Side-chain preferences of a nanobody designed against a DUF3168 domain-containing protein

The target, a DUF3168 domain-containing protein or possibly one domain of it, had the sequence: MSEEIKTALEEIQEDIKTFAEENNYYLISWDTEPDLIPKFPALAFFFEASLNEGAGLSEVYEFTVDTTLIIYHLKPISEFSYPIADISLAVEYFSQREYDVSLRLEDTTAGTSLLTRAEISLRKSVFVNKE

The starting binder, a nanobody of 125 residues, had the sequence: EVQLVESGGGLVEAGGSLRLSCVASGLTFRILAMAWFRQVPGQEREFVSHIFVLSDSTYYADSVKGRFTISRDNAKNAMYLQMNELKPDDTAVYYCAAAEVYYTKGRSPSQYDFWGQGTQVTVSS

Co-folded model of the target and the binder:
Amino acid sequence: MSEEIKTALEEIQEDIKTFAEENNYYLISWDTEPDLIPKFPALAFFFEASLNEGAGLSEVYEFTVDTTLIIYHLKPISEFSYPIADISLAVEYFSQREYDVSLRLEDTTAGTSLLTRAEISLRKSVFVNKE
Amino acid sequence: EVQLVESGGGLVEAGGSLRLSCVASGLTFRILAMAWFRQVPGQEREFVSHIFVLSDSTYYADSVKGRFTISRDNAKNAMYLQMNELKPDDTAVYYCAAAEVYYTKGRSPSQYDFWGQGTQVTVSS
């Protein structure tokens, strides 16, 4: 793994951990079953990196690092805006840090509890010089 | 399933204004993004503006920034495009679009799941 990609992954992890700490998210493994989540709200993440074909110049490789955040909130009763503010804050936080951001929301369950599951994708390009 | 219906198109003189409306119906609770695109015959659909349903954050194509304003009325499931200082180059069919996934750079038609029928806007000299 190139030093540039390693540095990018470390930076992304730091941004995520800072966001989680500042907003009181309990960090969990990405493969944690919802029934086993010990605290809410909770946050998990994982990475993928891929090479972009067709960069044109032989001296530069372009990689895309895709990071998936999974955020769980206990589903509020019938209130429409909660946890909408928290999810919107996450989107804005990462958008301001030069990530291309996408958001998907769905409902899920953990036992008898209803959960909001937000899936946030962060995309960042990393350029690697061949030397 | 989501249906989108545009209205408010028409003929207007250069420098004039129009307001487009898009009313959404059906299973709209999953929609996170709404957008306006426009198309001139023989060309691909061009991004005009989008709005993030959760925060009402807006984004505009450079060609319309400062002249067009996107807005939304959640209670009516409606989105609007206020078009001011219209130019002949703004002549196109305008489409309302919606998606269950919000992209901060949601400028590609392929990023939208539901589309209206379009409304014609014609700007004359």

Residues were numbered sequentially along each chain, without an antibody numbering scheme. All structures and binding outcomes were computational predictions, and none was measured.

The site comprised a target helix bearing I84, I87, S88, V91, E92 and S95, and a neighbouring strand from D100 to D107. In the starting binder, L32 of CDR1 and F52 and L54 of CDR2 covered hydrophobic side chains of these elements. CDR3 paired with the strand through the backbone of its Y102 and T104, while its K105 formed a salt bridge with target D100. A script made each variant by editing the best binder so far, the incumbent.

The first variant combined S to K at position 55, which grazed target S88, with Y to H at position 103, which rested on target S102. Predicted binding gave the advantage to the variant, and it became the incumbent. Histidine kept the S102 contact, while lysine lightly touched target S88 and E92. Attraction to the glutamate may have helped, although the edits were not separated.

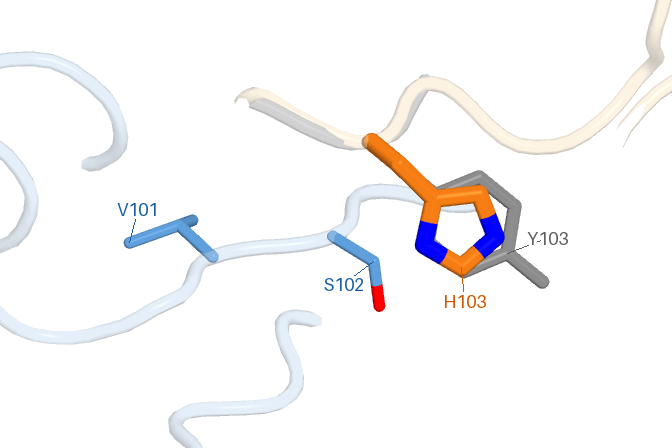
Y to H at position 103 beside target V101 and S102, with the old side chain gray, the new one orange and target residues blue. Each close-up shows one of several predicted models, with close polar atoms joined by dashes; the description keeps to bonds found in a majority of the models.

The next edit was T to N at position 104, where threonine lay against target V101 and hydrogen-bonded to its backbone. The variant was modelled as a probably better binder and was carried forward. Asparagine preserved these interactions, met target D100, and added hydrogen bonds to target S95 and the backbone of Y99. Its longer amide, both donor and acceptor, apparently bridged helix and strand.

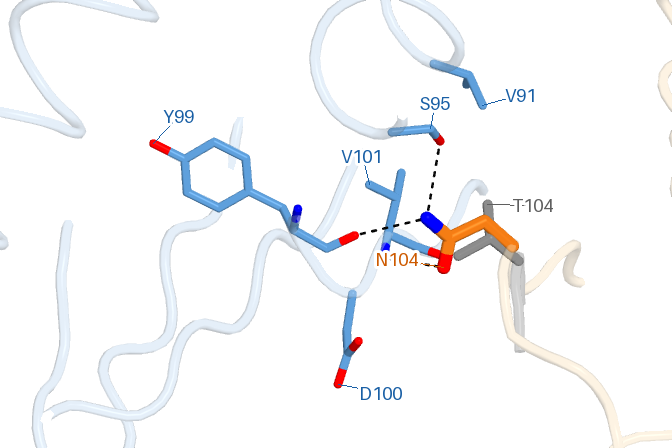
T to N at position 104, with target S95, Y99, D100 and V101.

Y to F at position 102, which contacted target V91 and the L103 backbone, was paired with N to S at position 104, the centre of the new polar network. The pair was predicted to be detrimental to binding and was dropped. Phenylalanine reproduced the tyrosine's contacts, but serine retained only those with target V101, suggesting that it was too short to reach S95 and Y99.

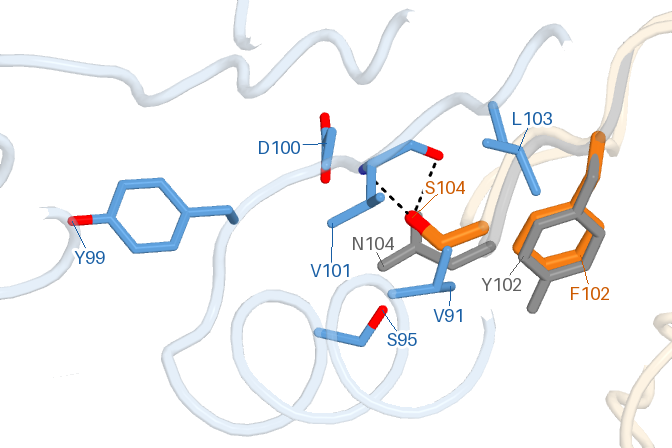
Y to F at position 102 and N to S at position 104, with target V91, S95, Y99, V101 and L103.

Another variant combined L to Y at position 54, against target I84, with N to W at position 104, between target S95 and V101. Its binding was expected to be far weaker than the incumbent's. No reliable pose emerged, so crowding by the larger rings remained a conjecture.

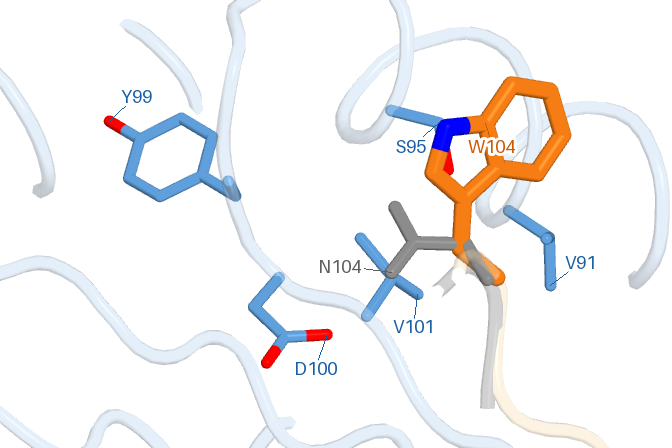
N to W at position 104, with target S95, Y99 and V101.

F to Y at position 52, which covered target S88, V91 and L103, accompanied N to L at position 104, which bonded to target S95, Y99 and V101. Computed binding worsened greatly. Tyrosine hydrogen-bonded to target S88 but left V91, leucine packed without side-chain hydrogen bonds, and binder K105 lost its salt bridge. Either edit could have mismatched the polarity of its surroundings.

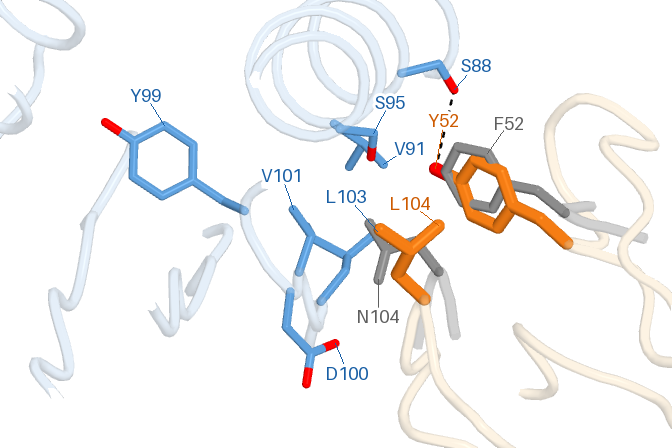
F to Y at position 52 and N to L at position 104, with target S88, V91, S95, V101 and L103.

L to T at position 32, which lay across target L103, R104 and L105, came with K to Y at position 55, by then packed against target S88 and E92. The predicted advantage went to the incumbent by a wide margin. Tyrosine kept both helix contacts and binder N104 gained packing on target S95, but threonine scarcely reached the strand. Lost hydrophobic cover was a plausible cause.

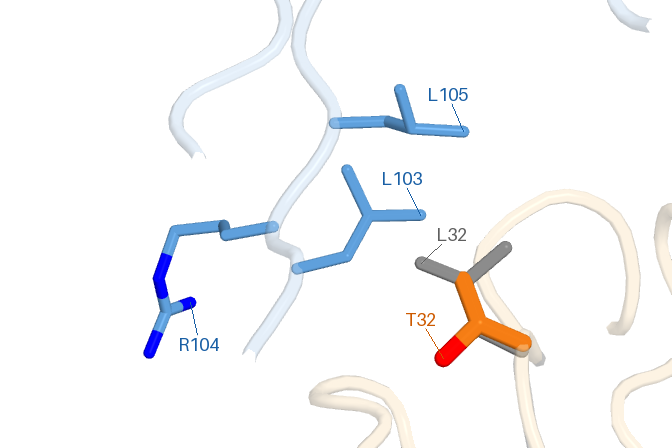
L to T at position 32, with target L103, R104 and L105.

K to Y at position 55, against target S88 and E92, was also tried with F to W at position 52, over target S88, V91 and L103. This variant was modelled as probably a much worse binder. Both new rings retained their predecessors' partners, so the contacts did not explain the loss.

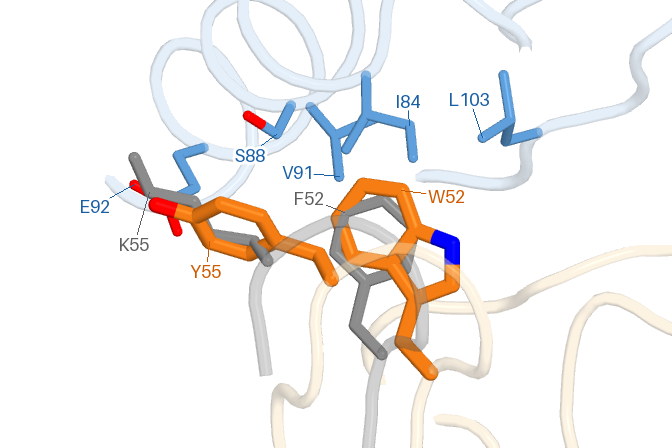
F to W at position 52 and K to Y at position 55, with target S88, V91, E92 and L103.

F to W at position 52, on that same patch, was then joined by N to M at position 104, removing the amide bonded to target S95 and Y99. The combination was predicted to be strongly detrimental. Tryptophan lost target L103, and methionine kept packing and backbone pairing but made no side-chain hydrogen bonds. Binder Y102 also left target V91 and binder K105 lost its salt bridge, suggesting a wider disturbance of CDR3.

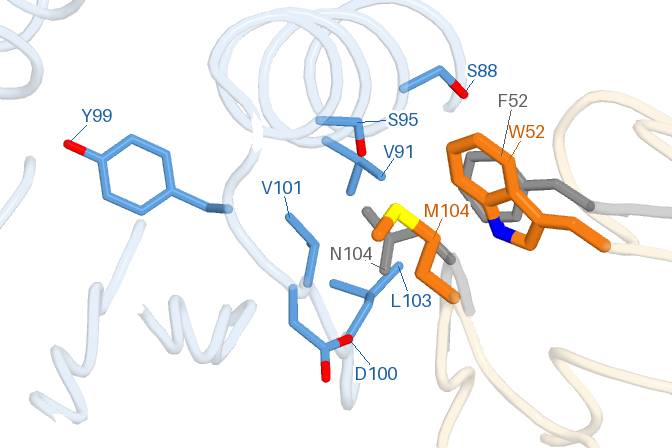
F to W at position 52 and N to M at position 104, with target S88, V91, S95, D100 and L103.

K to T at position 55, against target S88 and E92, was combined with the reversion N to T at position 104, beside target S95 and Y99. Expected binding fell far below the incumbent's. The first threonine only brushed target S88, and the second engaged only target V101. Both probably lacked the reach for the helix's polar side chains.

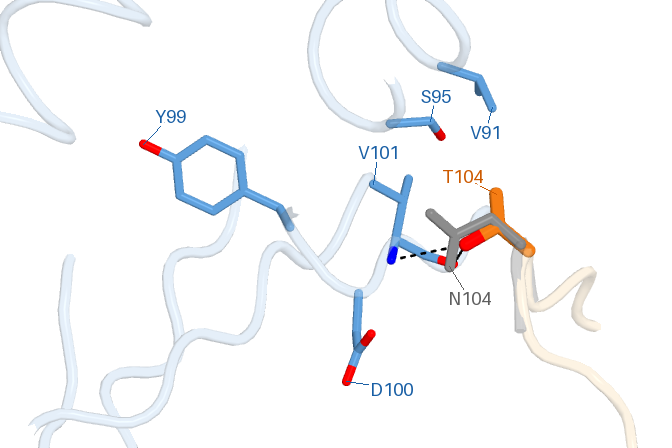
N to T at position 104, with target S95, Y99 and V101.

L to I was applied both at position 32, across target L103 to L105, and at position 54, against target I84. Binding worsened in the prediction. Position 54 kept its partner, whereas position 32 held only target L103. Branching nearer the backbone may have suited that stretch of strand less well, despite similar hydrophobicity.

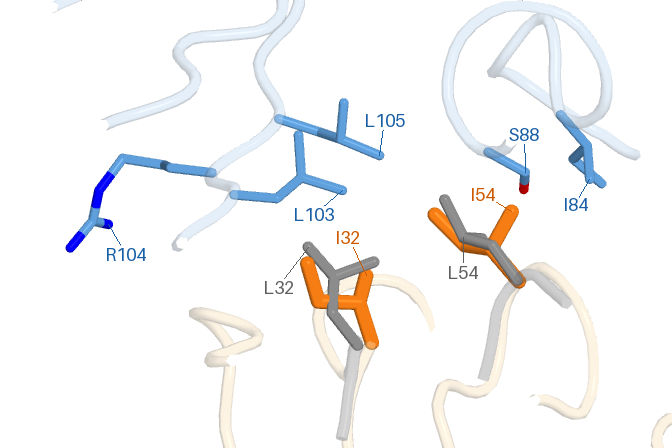
L to I at positions 32 and 54, with target I84, L103, R104 and L105.

F to R at position 29, which had no persistent target contact, accompanied K to N at position 55, against target S88 and E92. The computed advantage lay with the variant, which replaced the incumbent. Asparagine stayed on target S88 and hydrogen-bonded to E92, while binder L54 gained target I87. The new bond offered the likeliest explanation, although arginine, also without steady contact, could have acted indirectly.

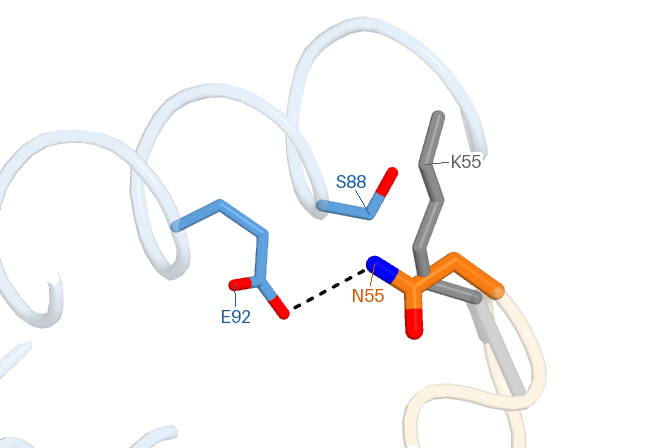
K to N at position 55, with target S88 and E92.

R to Q at position 107 altered a CDR3 residue with no stable target partner. The edit was modelled as probably neutral and was not retained. Glutamine found no partner either, consistent with a position outside the interface.

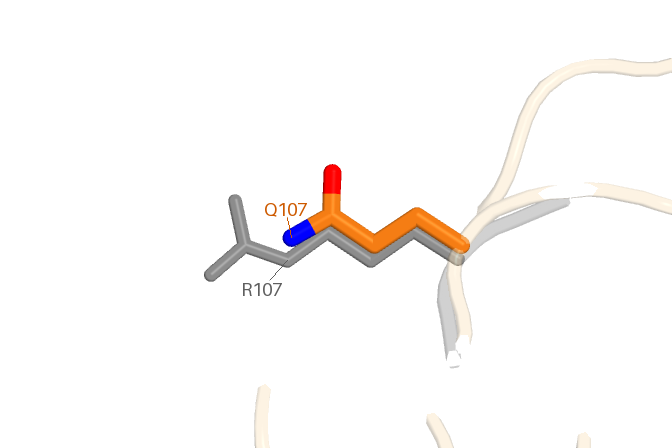
R to Q at position 107, with no target residue near enough to draw.

E to L at position 100, which grazed target L103, was paired with H to L at position 103, which rested on target S102. Together they were predicted to be highly detrimental to binding. The variant could not be placed confidently on the target, leaving no contacts from which to infer a cause.

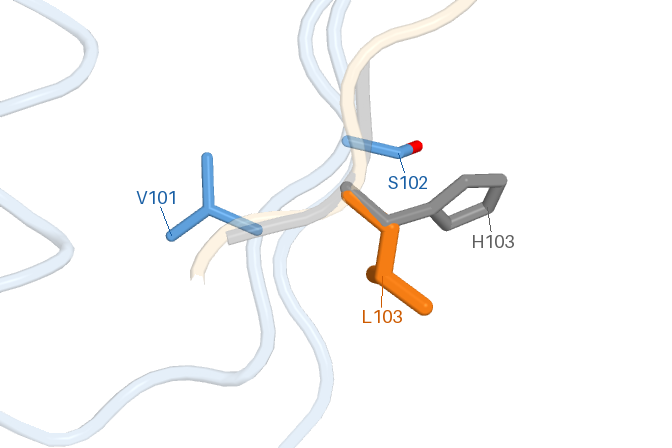
H to L at position 103, laid onto the incumbent's pose, with target V101 and S102.

L to N at position 32, across target L103 to L105, came with Y to F at position 102, against target V91. Binding was expected to be weaker than the incumbent's. Phenylalanine again preserved the contacts and binder L54 gained target S88, but asparagine only skimmed target L103 and L105. As with threonine, a small polar side chain seemed a poor cover for these leucines.

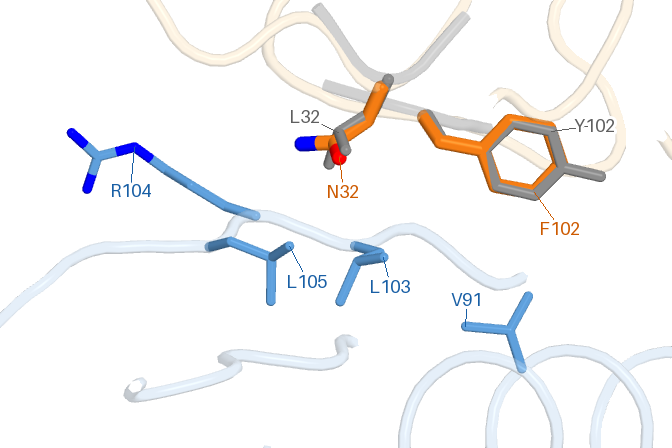
L to N at position 32 and Y to F at position 102, with target V91, L103, R104 and L105.

Y to I at position 102 removed the ring lying on target V91. Predicted binding worsened sharply. Isoleucine kept the backbone hydrogen bond but packed against target L103 instead. Binder F52 lost target V91 and L103, and binder L32 lost target R104, suggesting that the ring had helped seat the other loops.

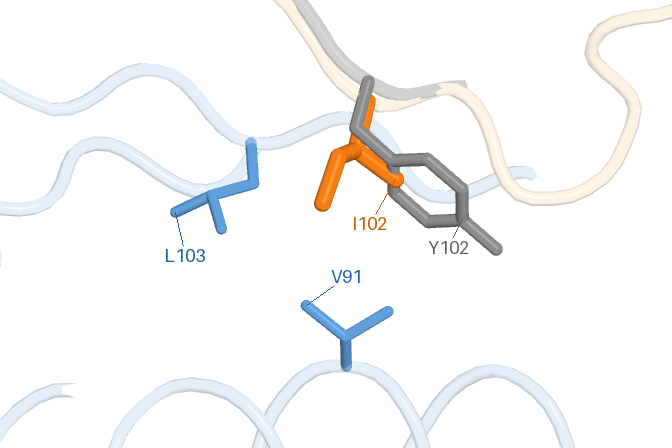
Y to I at position 102, with target V91 and L103.

F to L at position 52 replaced the ring spanning target S88, V91 and L103. The incumbent held the predicted advantage. Leucine made only faint contact with target V91, and binder N55 lost its bond to target E92, although binder Y102 gained packing on target L103. Leucine was probably too small to span helix and strand.

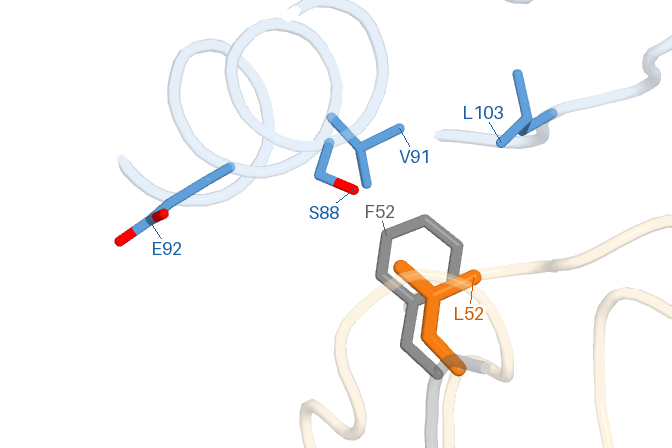
F to L at position 52, with target S88, V91, E92 and L103.

The best design overall carried F to R at position 29, S to N at position 55, Y to H at position 103 and T to N at position 104. It was predicted to bind far better than the start. Its confidently modelled interface also included binder R30, against target L105 and salt-bridged to D107, and binder S57, hydrogen-bonded to target E92.

Its sequence was: EVQLVESGGGLVEAGGSLRLSCVASGLTRRILAMAWFRQVPGQEREFVSHIFVLNDSTYYADSVKGRFTISRDNAKNAMYLQMNELKPDDTAVYYCAAAEVYHNKGRSPSQYDFWGQGTQVTVSS

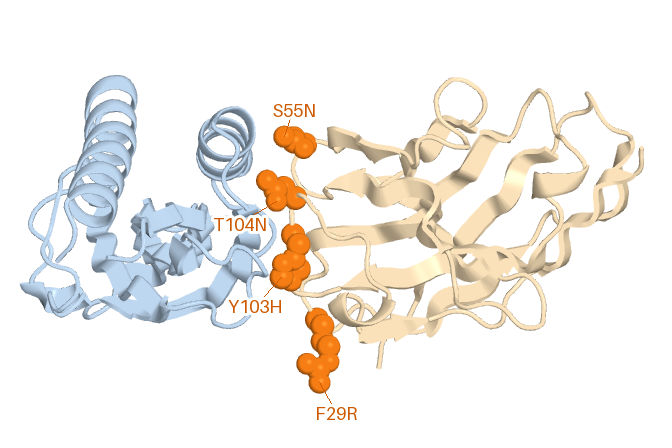
The final complex, with the target pale blue, the binder pale orange and side chains differing from the start as orange spheres.

The predictions favored a binder that paired its CDR3 backbone with target V101 and L103 and covered the adjacent hydrophobic surface. That cover came from an aromatic ring at position 102, phenylalanine at 52 and, on the evidence of paired edits only, leucines at 32 and 54. At the polar margin they favored asparagine at 104, for target S95 and the nearby backbone, and probably asparagine at 55, for target E92, with binder K105 facing target D100. They disfavored the aliphatic replacements tried at 52 and 102, along with variants that enlarged the ring at 52, put polar or beta-branched residues at 32, or gave up the amide at 104.